# Reading an antibody interface through its substitutions

The target is a Roadblock/LAMTOR2 domain-containing protein from Thermotogota.

Target sequence: MLESEIQKFVMELESLSPELGIELRLINEKGESLGTELPCRVPSLSIALAVSTGTRSTTSSEGILVSVIPVNVRGNKFLLAVFGEVTQDTGYRLLSKLPELIMRSGNHGQL

Starting antibody Fv, with heavy (HC) and light (LC) chains each numbered sequentially: VH: QVQLVQSGAEVKKPGASVKVSCKAFGYTFTKHLIHWVRQAPGQGLEWVGWIYPKDGETNYAQKFQGRVTMTRDTSISTAYMELSRLRSDDTAVYYCARGGNWGSGMSIWGQGTMVTVSS VL: DIQMTQSPSSVSASVGDRVTIACRASESVVFLLNWYQQRPGKAPQLLIYAADFLASGVPSRFSGSGSGTDFTLTINSLQPEDFATYYCQQRISRPRTFGGGTKLEIK

Modelled complex:
């Protein structure tokens, strides 16, 4: 029951990736994907910082922005991993709104 | 430079099919959706659907379901839209548009392809 | 399907004027609302995305605002090249739907 609800969330989450022009994954605190494989490595420091602070940790390397956002899915602690090409300040603006969009899309709509 | 170049204008009779091409330049074709949008003369914009070139997954507006087929050939970075059982109200300019990064939507548009359906 | 209603359908204004165009969604689109500009005989161009983010190369006289169901495009100090039709578009659900357009005519 709970596992199937998490897997439904994962499938809906990953379906947004092409529509937003980014890659979205749900990962555990060990950095392991609950869905399809990661497009690249998530830095262990970013995971550790997100877990310890409870806030978003963002880094970039070689033109790819990687952001790790703590989320709670049906009472379980996970991390949302976001991957996208670095742009000026546009990626950072969307990141601040992304949790609201994802929770709404997973419950009601499609992107 | 990033651009989308579409095939030329088509004149068709009712009941026929048309296939419009959209060739992509200057970016990695498989990383972005290709949307198709049409515009009847003097009218607004209407979304037809999208194709994800990475895997060929498609999504069509219900209005076109069963009459539209979107495909791609990744070896030549080209997307296609085929519309069958044409009728006069399918007369429109058909645009392809590339999805943008970070939720920006249809950031790059092709020049449009006029499809005229007349008896 | 989410209906997008634009008002007014057309507006006449002079160079230097401030113009406001409204877009209303039949249900919440949160912030996934884009604005496109289409000059006569040309393909549409992305103007604003996510309600208020200017697309690359768009002059600062353009701005967007709103969330939920009610959105506004504002053009400050209208220029001759702004003579065009403007469309809003929601991206929260499929099918993607556009407003009916607002034609901006220069007096």
């Amino acid at each position: 029951m709970l596992e199937s609800e998490i897997q439904k969330f994962v499938m809906e989450l990953e379906s947004l990736s092409p529509e937003l022009g980014i890659e979205l994954r749900l990962i555990n605190e060990k950095g392991e994907s609950l869905g399809t494989e990661l497009p690249c490595r998530v830095p262990s420091l970013s995971i550790a910082l997100a877990v310890s602070t409870g806030t978003r940790s963002t880094t970039s390397s070689e033109g790819i922005l990687v952001s790790v956002i703590p989320v709670n899915v049906r009472g379980n602690k996970f991390l949302l991993a976001v991957f996208g090409e670095v742009t000026q300040d546009t990626g950072y603006r969307l990141l601040s709104k992304l949790p609201e969009l994802i929770m709404r899309s997973g419950n009601h709509g499609q992107l | 430079q990033v651009q989308l170049v579409q095939s030329g204008a088509e004149v068709k009779k009712p009941g026929a099919s048309v296939k419009v091409s959209c060739k992509a330049f200057g970016y990695t074709f498989t990383k972005h959706l290709i949307h198709w949008v049409r515009q009847a003369p003097g009218q607004g914009l209407e979304w037809v659907g999208w194709i994800y070139p990475k895997d060929g997954e498609t999504n069509y507006a219900q209005k076109f379901q069963g009459r539209v087929t979107m495909t791609r050939d990744t070896s030549i970075s080209t997307a296609y839209m085929e519309l069958s059982r044409l009728r006069s109200d399918d007369t429109a300019v058909y645009y392809c548009a590339r999805g943008g990064n970070w939720g920006s939507g249809m950031s790059i548009w092709g020049q449009g392809t006029m499809v005229t359906v007349s008896s | 399907d989410i209906q997008m209603t634009q008002s007014p359908s057309s507006v006449s204004a002079s160079v230097g004027d401030r113009v406001t165009i409204a877009c209303r969604a039949s249900e919440s689109v949160v912030f996934l609302l884009n604005w496109y500009q289409q000059r006569p005989g040309k393909a549409p161009q992305l103007l604003i995305y996510a309600a208020d983010f200017l697309a690359s190369g768009v002059p600062s006289r353009f701005s967007g605002s709103g969330s939920g169901t009610d959105f506004t495009l504002t053009i400050n100090s209208l220029q001759p090249e702004d003579f065009a039709t403007y469309y809003c578009q929601q991206r929260i659900s499929r099918p993607r739907t556009f407003g009916g357009g607002t034609k901006l005519e220069i007096k």

All structures and effects here are computed rather than measured, with each outcome reflecting how a model rates the interface.

## 1. HC G103A

HC G103, in CDR-H3, makes a backbone-to-backbone hydrogen bond with target L20. What happens when G103A adds a methyl group?

Predicted affinity decreases, and the starting sequence remains the working design. The model cannot place this variant reliably, so its contacts are unknown. Alanine can form the same backbone bond in principle, which suggests that the loop needs either glycine's small size or its freedom to bend.

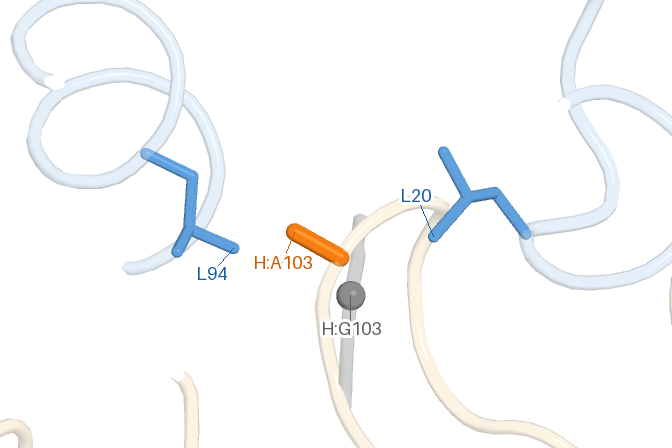
HC G103A near target L20 and L94, with the old residue in gray, the new one in orange and the target in blue. In every panel, a dashed line is a polar contact in that particular model; the text follows the consensus of the predictions, so the two can differ.

## 2. LC F53D

The ring of LC F53, in CDR-L2, lies against target R93 and K97. How does F53D fare, offering these positive residues a negative charge instead?

It ranks lower and is set aside. No dependable binding geometry emerges. Arginine and lysine carry their charges on long hydrocarbon stems, and covering those stems with a ring may be worth more than adding a short acid.

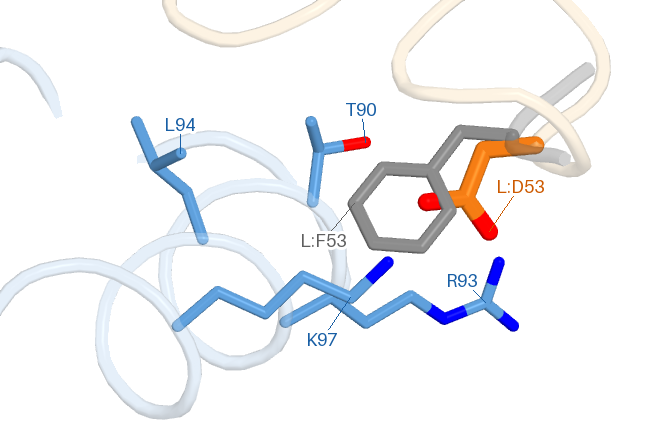
LC F53D overlaid on the working design's pose, with target T90, R93, L94 and K97.

## 3. HC K54Y

HC K54, in CDR-H2, has no consistent contact with the target. Does K54Y, which exchanges a flexible, charged side chain for an aromatic one, make a difference?

The modelled interaction gets weaker, so lysine stays. The variant's placement is uncertain, and the contacts do not explain the loss. A position can evidently matter without a steady partner on the target.

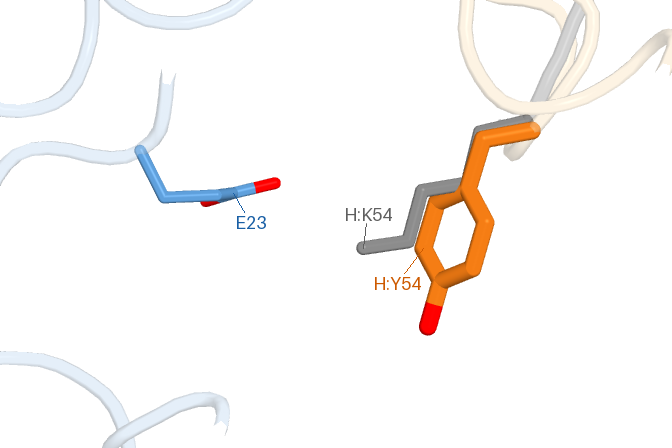
HC K54Y with target E23.

## 4. LC V30W

In CDR-L1, LC V30 rests against E100 and R104 on a target helix. What does the much larger side chain of V30W do here?

The modelled interface deteriorates, and valine is kept. With no well-defined complex to inspect, one plausible reading is that tryptophan is too bulky for the space between loop and helix.

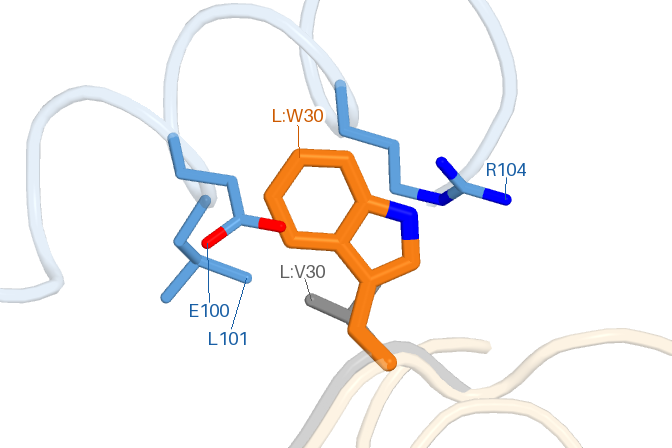
LC V30W superimposed on the working design's pose, beside target E100, L101 and R104.

## 5. HC W102Q

HC W102, in CDR-H3, nestles among target I22, L65, V82, G84, G91, L94 and L95. It also hydrogen-bonds to the backbone of target E85, while its own backbone pairs with that of target L20. What follows when W102Q replaces the rings with an amide?

Predicted affinity falls, and the substitution is dropped. The model finds no convincing arrangement for the complex. Glutamine can donate a hydrogen bond, but it probably cannot fill this largely hydrophobic pocket as tryptophan does.

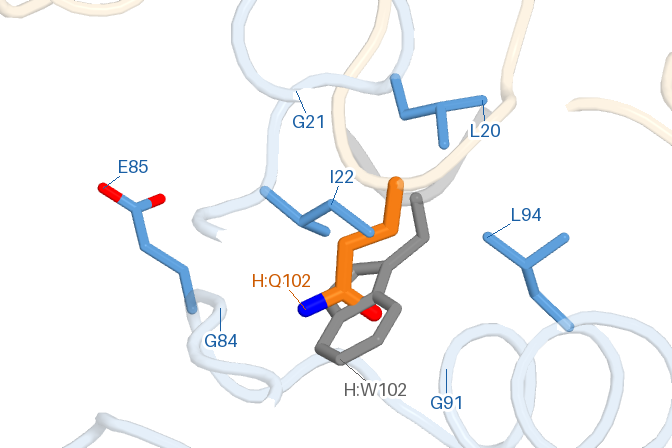
HC W102Q laid onto the working design's pose, among target L20, G21, I22, G84, E85, G91 and L94.

## 6. LC R96L

LC R96, in CDR-L3, forms a salt bridge with target E19 and a hydrogen bond to the backbone of target L111. How does the interface respond to R96L, whose side chain can make neither?

It improves greatly in the model, and this variant becomes the working design. LC L96 only grazes target E19. Elsewhere, LC F31 gains contact with target L94, while HC Y52 leaves target P18 and LC S28 loses its hydrogen bond to target R104.

The arginine may have crowded too much positive charge into this loop, or cost more to strip of water than its bonds repaid. The changes in other loops suggest that the antibody also settles a little differently.

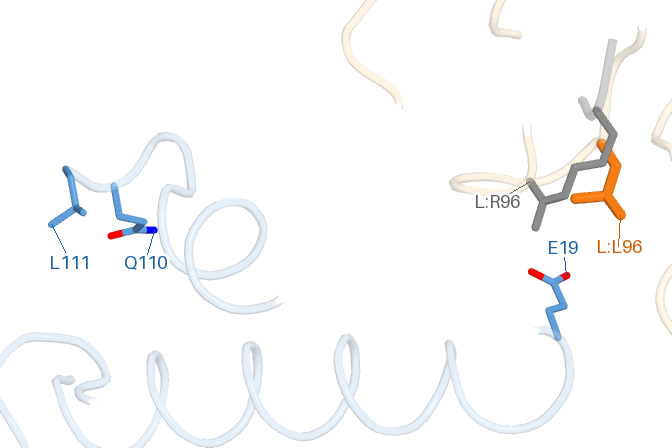
LC R96L with target E19, Q110 and L111.

## 7. HC S107D

HC S107 lies in CDR-H3 without a regular partner on the target. What comes of introducing a negative charge through S107D?

The ranking is essentially unchanged, and serine is retained. The aspartate finds no steady partner either. HC Y52 regains target P18, while LC V30 loses contact with target L101 and LC F31 with target E100, shifts that may offset one another.

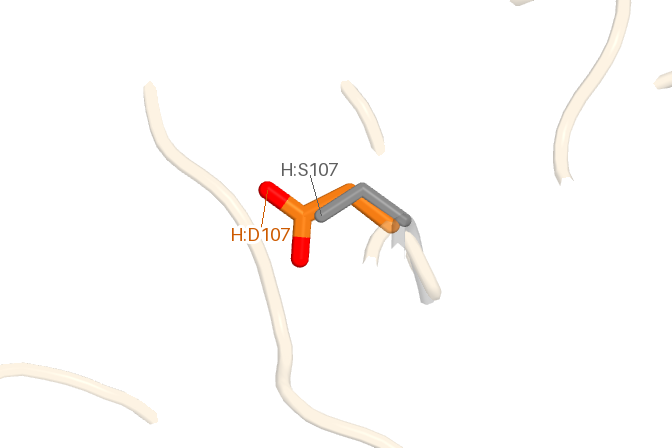
HC S107D, with no target residue near enough to be drawn.

## 8. LC F53D

In the working design, which now carries LC R96L, LC F53 lies against target R93, L94 and K97. How does F53D behave in this setting?

Again the modelled interaction weakens, and phenylalanine stays. This time the contacts can be read: the aspartate touches target R93 and forms a salt bridge with it, but loses target L94 and K97. A charge pair seems a poor exchange for the ring's broad coverage of the helix.

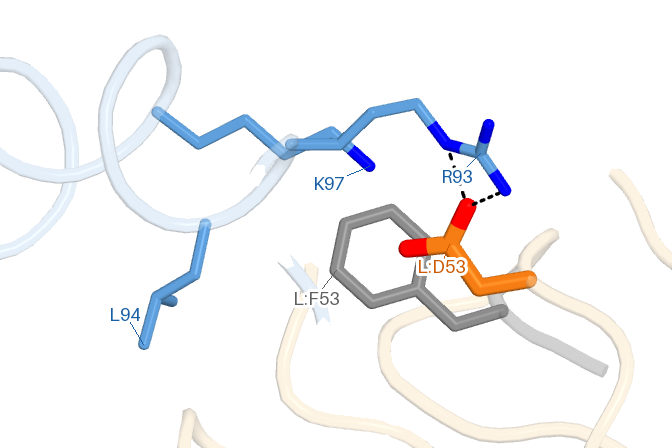
LC F53D beside target R93, L94 and K97.

## 9. HC S104K

HC S104, in CDR-H3, makes no lasting contact with the target. Does the long, positive side chain of S104K change anything?

Predicted affinity increases, and S104K joins the working design. The lysine has no steady contact in this prediction either, so direct interactions do not account for the gain. Longer-range attraction to acidic target residues is one possibility.

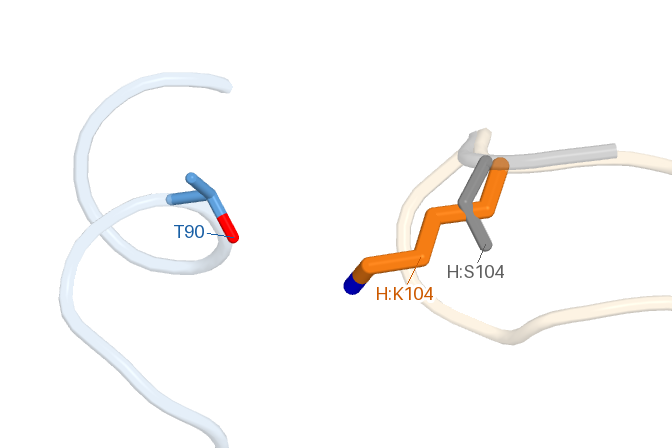
HC S104K near target T90.

## 10. LC I92V

LC I92, in CDR-L3, just brushes target L16 and L101. What is the effect of trimming it by one carbon with I92V?

The variant ranks lower, so isoleucine remains. Valine keeps a faint contact with target L101 but no longer reaches target L16. Even a light touch spanning these hydrophobic residues appears to be useful.

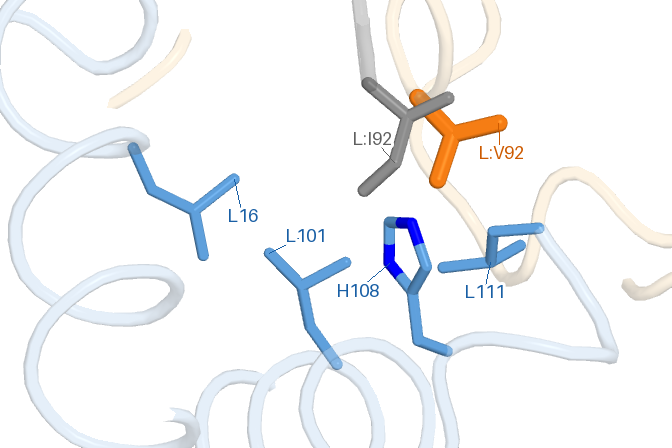
LC I92V with target L16, L101, H108 and L111.

## 11. LC L32F

LC L32, in CDR-L1, sits against target L101. How does L32F, still hydrophobic but larger and aromatic, suit this spot?

The modelled interface deteriorates sharply, and leucine is kept. The antibody no longer has a reliable position on the target. The space probably accommodates an aliphatic side chain but not a wide, rigid ring.

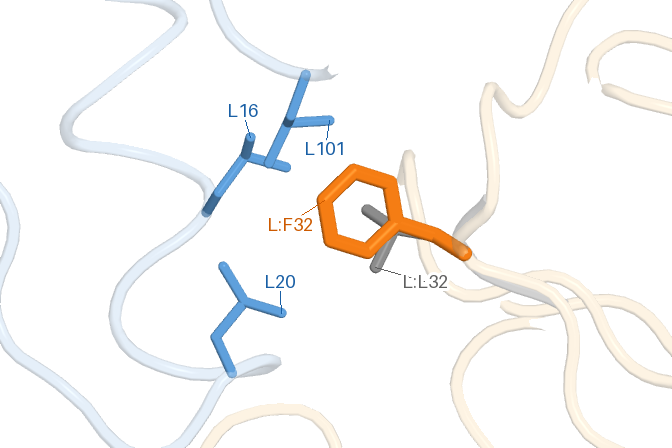
LC L32F overlaid on the working design's pose, with target L16, L20 and L101.

## 12. HC G103T

HC G103 still shares a backbone hydrogen bond with target L20. What happens when G103T puts a branched, polar side chain there?

Predicted affinity drops steeply, and glycine stays. The model does not settle on a trustworthy complex. Together with the alanine result, this suggests that a side chain here obstructs the close backbone approach or distorts the loop next to HC W102.

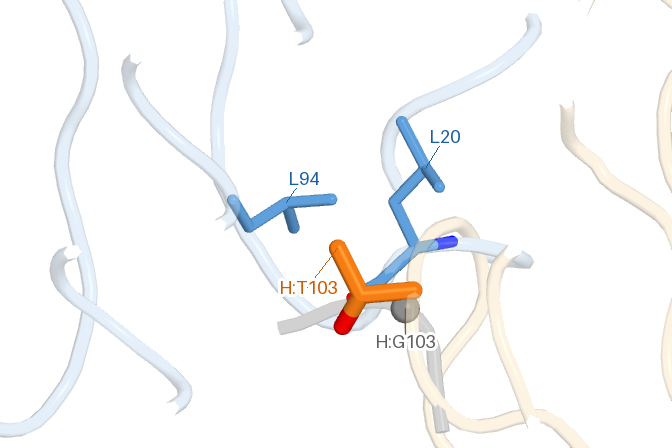
HC G103T superimposed on the working design's pose, near target L20 and L94.

## 13. LC R91L

LC R91, in CDR-L3, donates a hydrogen bond to the backbone of target E19. Where does the nonpolar substitution R91L leave the design?

The modelled interaction gets stronger, and R91L is carried forward. Leucine makes only glancing contact with target L16 and E19, so new packing seems an unlikely main cause. As at LC position 96, the benefit may come from removing a bulky charge that is costly to bury.

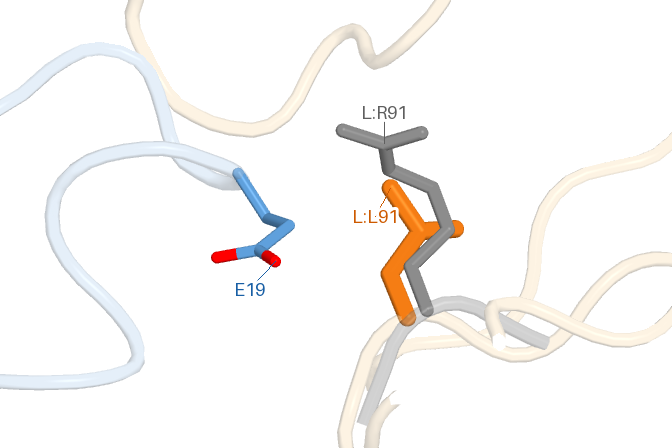
LC R91L beside target E19.

## 14. HC Y52D

HC Y52, in CDR-H2, touches target P18 in the starting complex but has no stable contact in the working design. Does it matter if Y52D swaps its ring for a small acid?

Predicted affinity holds about level, and the substitution is not adopted. Aspartate also lacks a steady partner, consistent with a position that now contributes little to the interface.

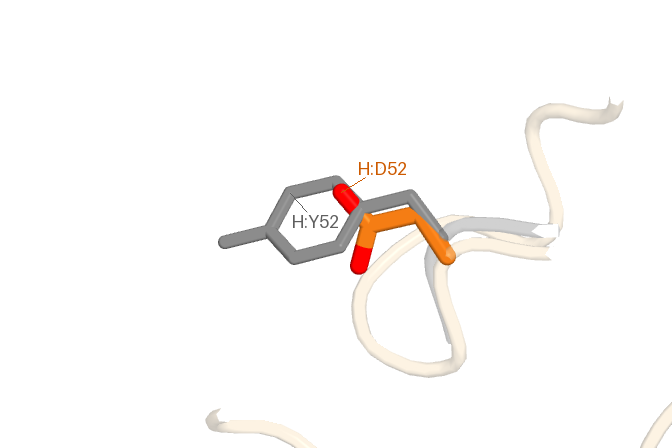
HC Y52D, with no target residue within drawing range.

## 15. LC L32I

LC L32 now contacts both L20 and L101 of the target. What does L32I do by moving the side chain's branch point while preserving its size?

The two designs rank about equally, and leucine stays. Isoleucine keeps the contact with target L20 but loses that with target L101. Set beside the phenylalanine result, this suggests that moderate size and aliphatic character matter more than exact branching.

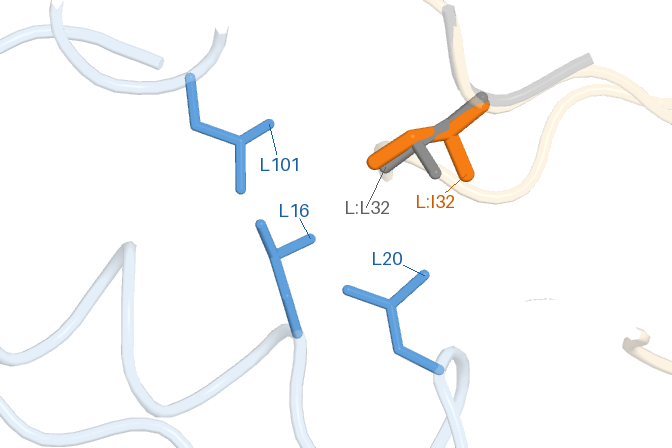
LC L32I among target L16, L20 and L101.

## 16. HC W102T

HC W102 still occupies the pocket lined by target I22, L65, V82, G84, G91, L94 and L95, with hydrogen bonds to the backbones of target L20 and E85. How does the working design respond to the compact side chain of W102T?

The modelled interaction becomes far weaker, and tryptophan is retained. No credible placement is found for the variant. Threonine, like glutamine, presumably leaves much of the pocket empty and offers too little nonpolar surface.

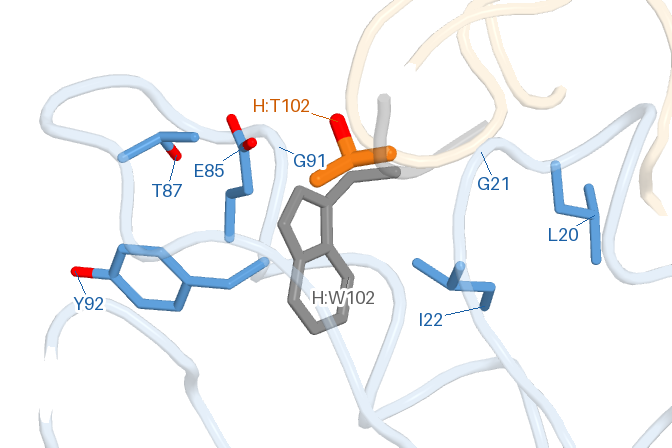
HC W102T laid onto the working design's pose, with target L20, G21, I22, E85, T87, G91 and Y92.

## 17. LC D52E

LC D52, in CDR-L2, forms a salt bridge with target K97. What changes when D52E extends the acid by one carbon?

The modelled interface is about as good as before, so aspartate remains. Glutamate preserves the bridge, which may be the main requirement here. LC Y49 and the backbone of LC L54 gain hydrogen bonds to target R93. Meanwhile, the LC A50 backbone loses its bond to target K97, LC F53 loses contact with target L94, and HC W102 with target G91.

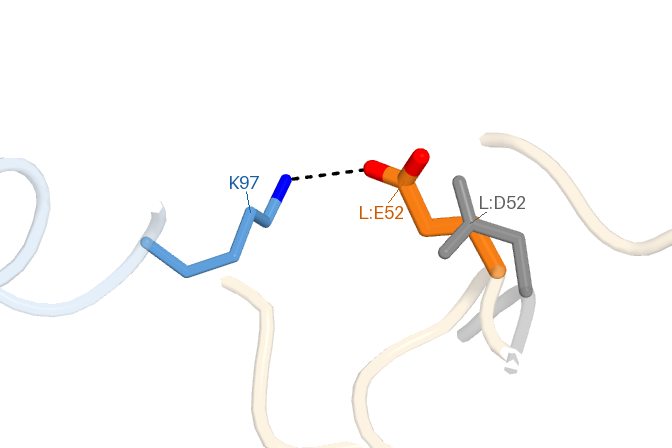
LC D52E with target K97.

## 18. LC L91M

LC L91 lightly touches target L16 and E19. How does the longer, more flexible side chain of L91M compare?

There is no clear change in predicted affinity, and leucine is kept. Methionine lies against target E19 and L20, HC W50 gains packing against target E19, and HC W102 loses contact with target G91. The tie fits the idea that replacing arginine matters more here than adding contacts.

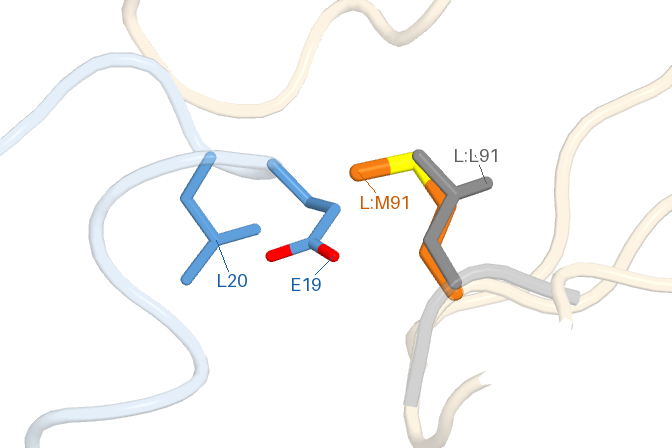
LC L91M beside target E19 and L20.

## What the predictions favor

The best design overall carries LC R96L, HC S104K and LC R91L. It ranks far higher than the start, and its interface is predicted with confidence.

Its sequence is: VH: QVQLVQSGAEVKKPGASVKVSCKAFGYTFTKHLIHWVRQAPGQGLEWVGWIYPKDGETNYAQKFQGRVTMTRDTSISTAYMELSRLRSDDTAVYYCARGGNWGKGMSIWGQGTMVTVSS VL: DIQMTQSPSSVSASVGDRVTIACRASESVVFLLNWYQQRPGKAPQLLIYAADFLASGVPSRFSGSGSGTDFTLTINSLQPEDFATYYCQQLISRPLTFGGGTKLEIK

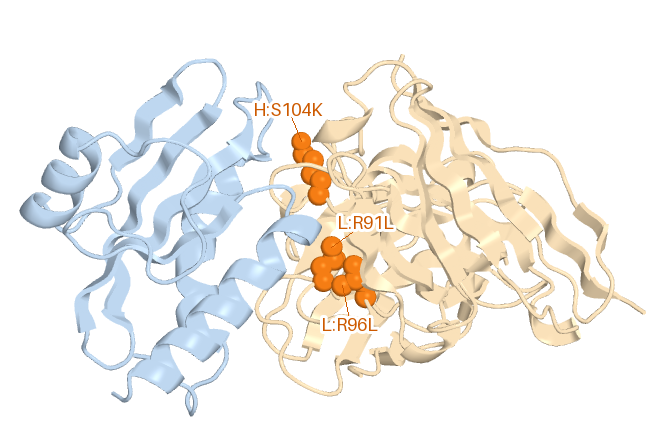
The whole final complex, with the target in pale blue, the antibody in pale orange and side chains that differ from the start as orange spheres.

The predictions favor tryptophan at HC 102, filling the target's hydrophobic pocket, and glycine at HC 103, with both backbones bonded to target L20. Lysine is preferred to serine at HC 104. In the final model it forms a salt bridge with target D89, although that contact is not steady when the substitution first appears.

Along the target's helical surface from R93 to R104, the modelled interface relies on nonpolar packing from LC V30, F31, L32 and F53, though F31 is never varied. An acid of either length at LC 52 pairs with target K97. In CDR-L3, the predictions favor isoleucine over valine at LC 92, leucine or methionine at LC 91, and leucine at LC 96, leaving LC R94 and HC W50 as polar partners for target E19.

The predictions argue against smaller polar residues at HC 102, a side chain at HC 103, bulky rings at LC 30 or 32, aspartate at LC 53 and, for unclear reasons, tyrosine at HC 54. Around target E19, they favor a single arginine with nonpolar neighbors over a cluster of positive charges.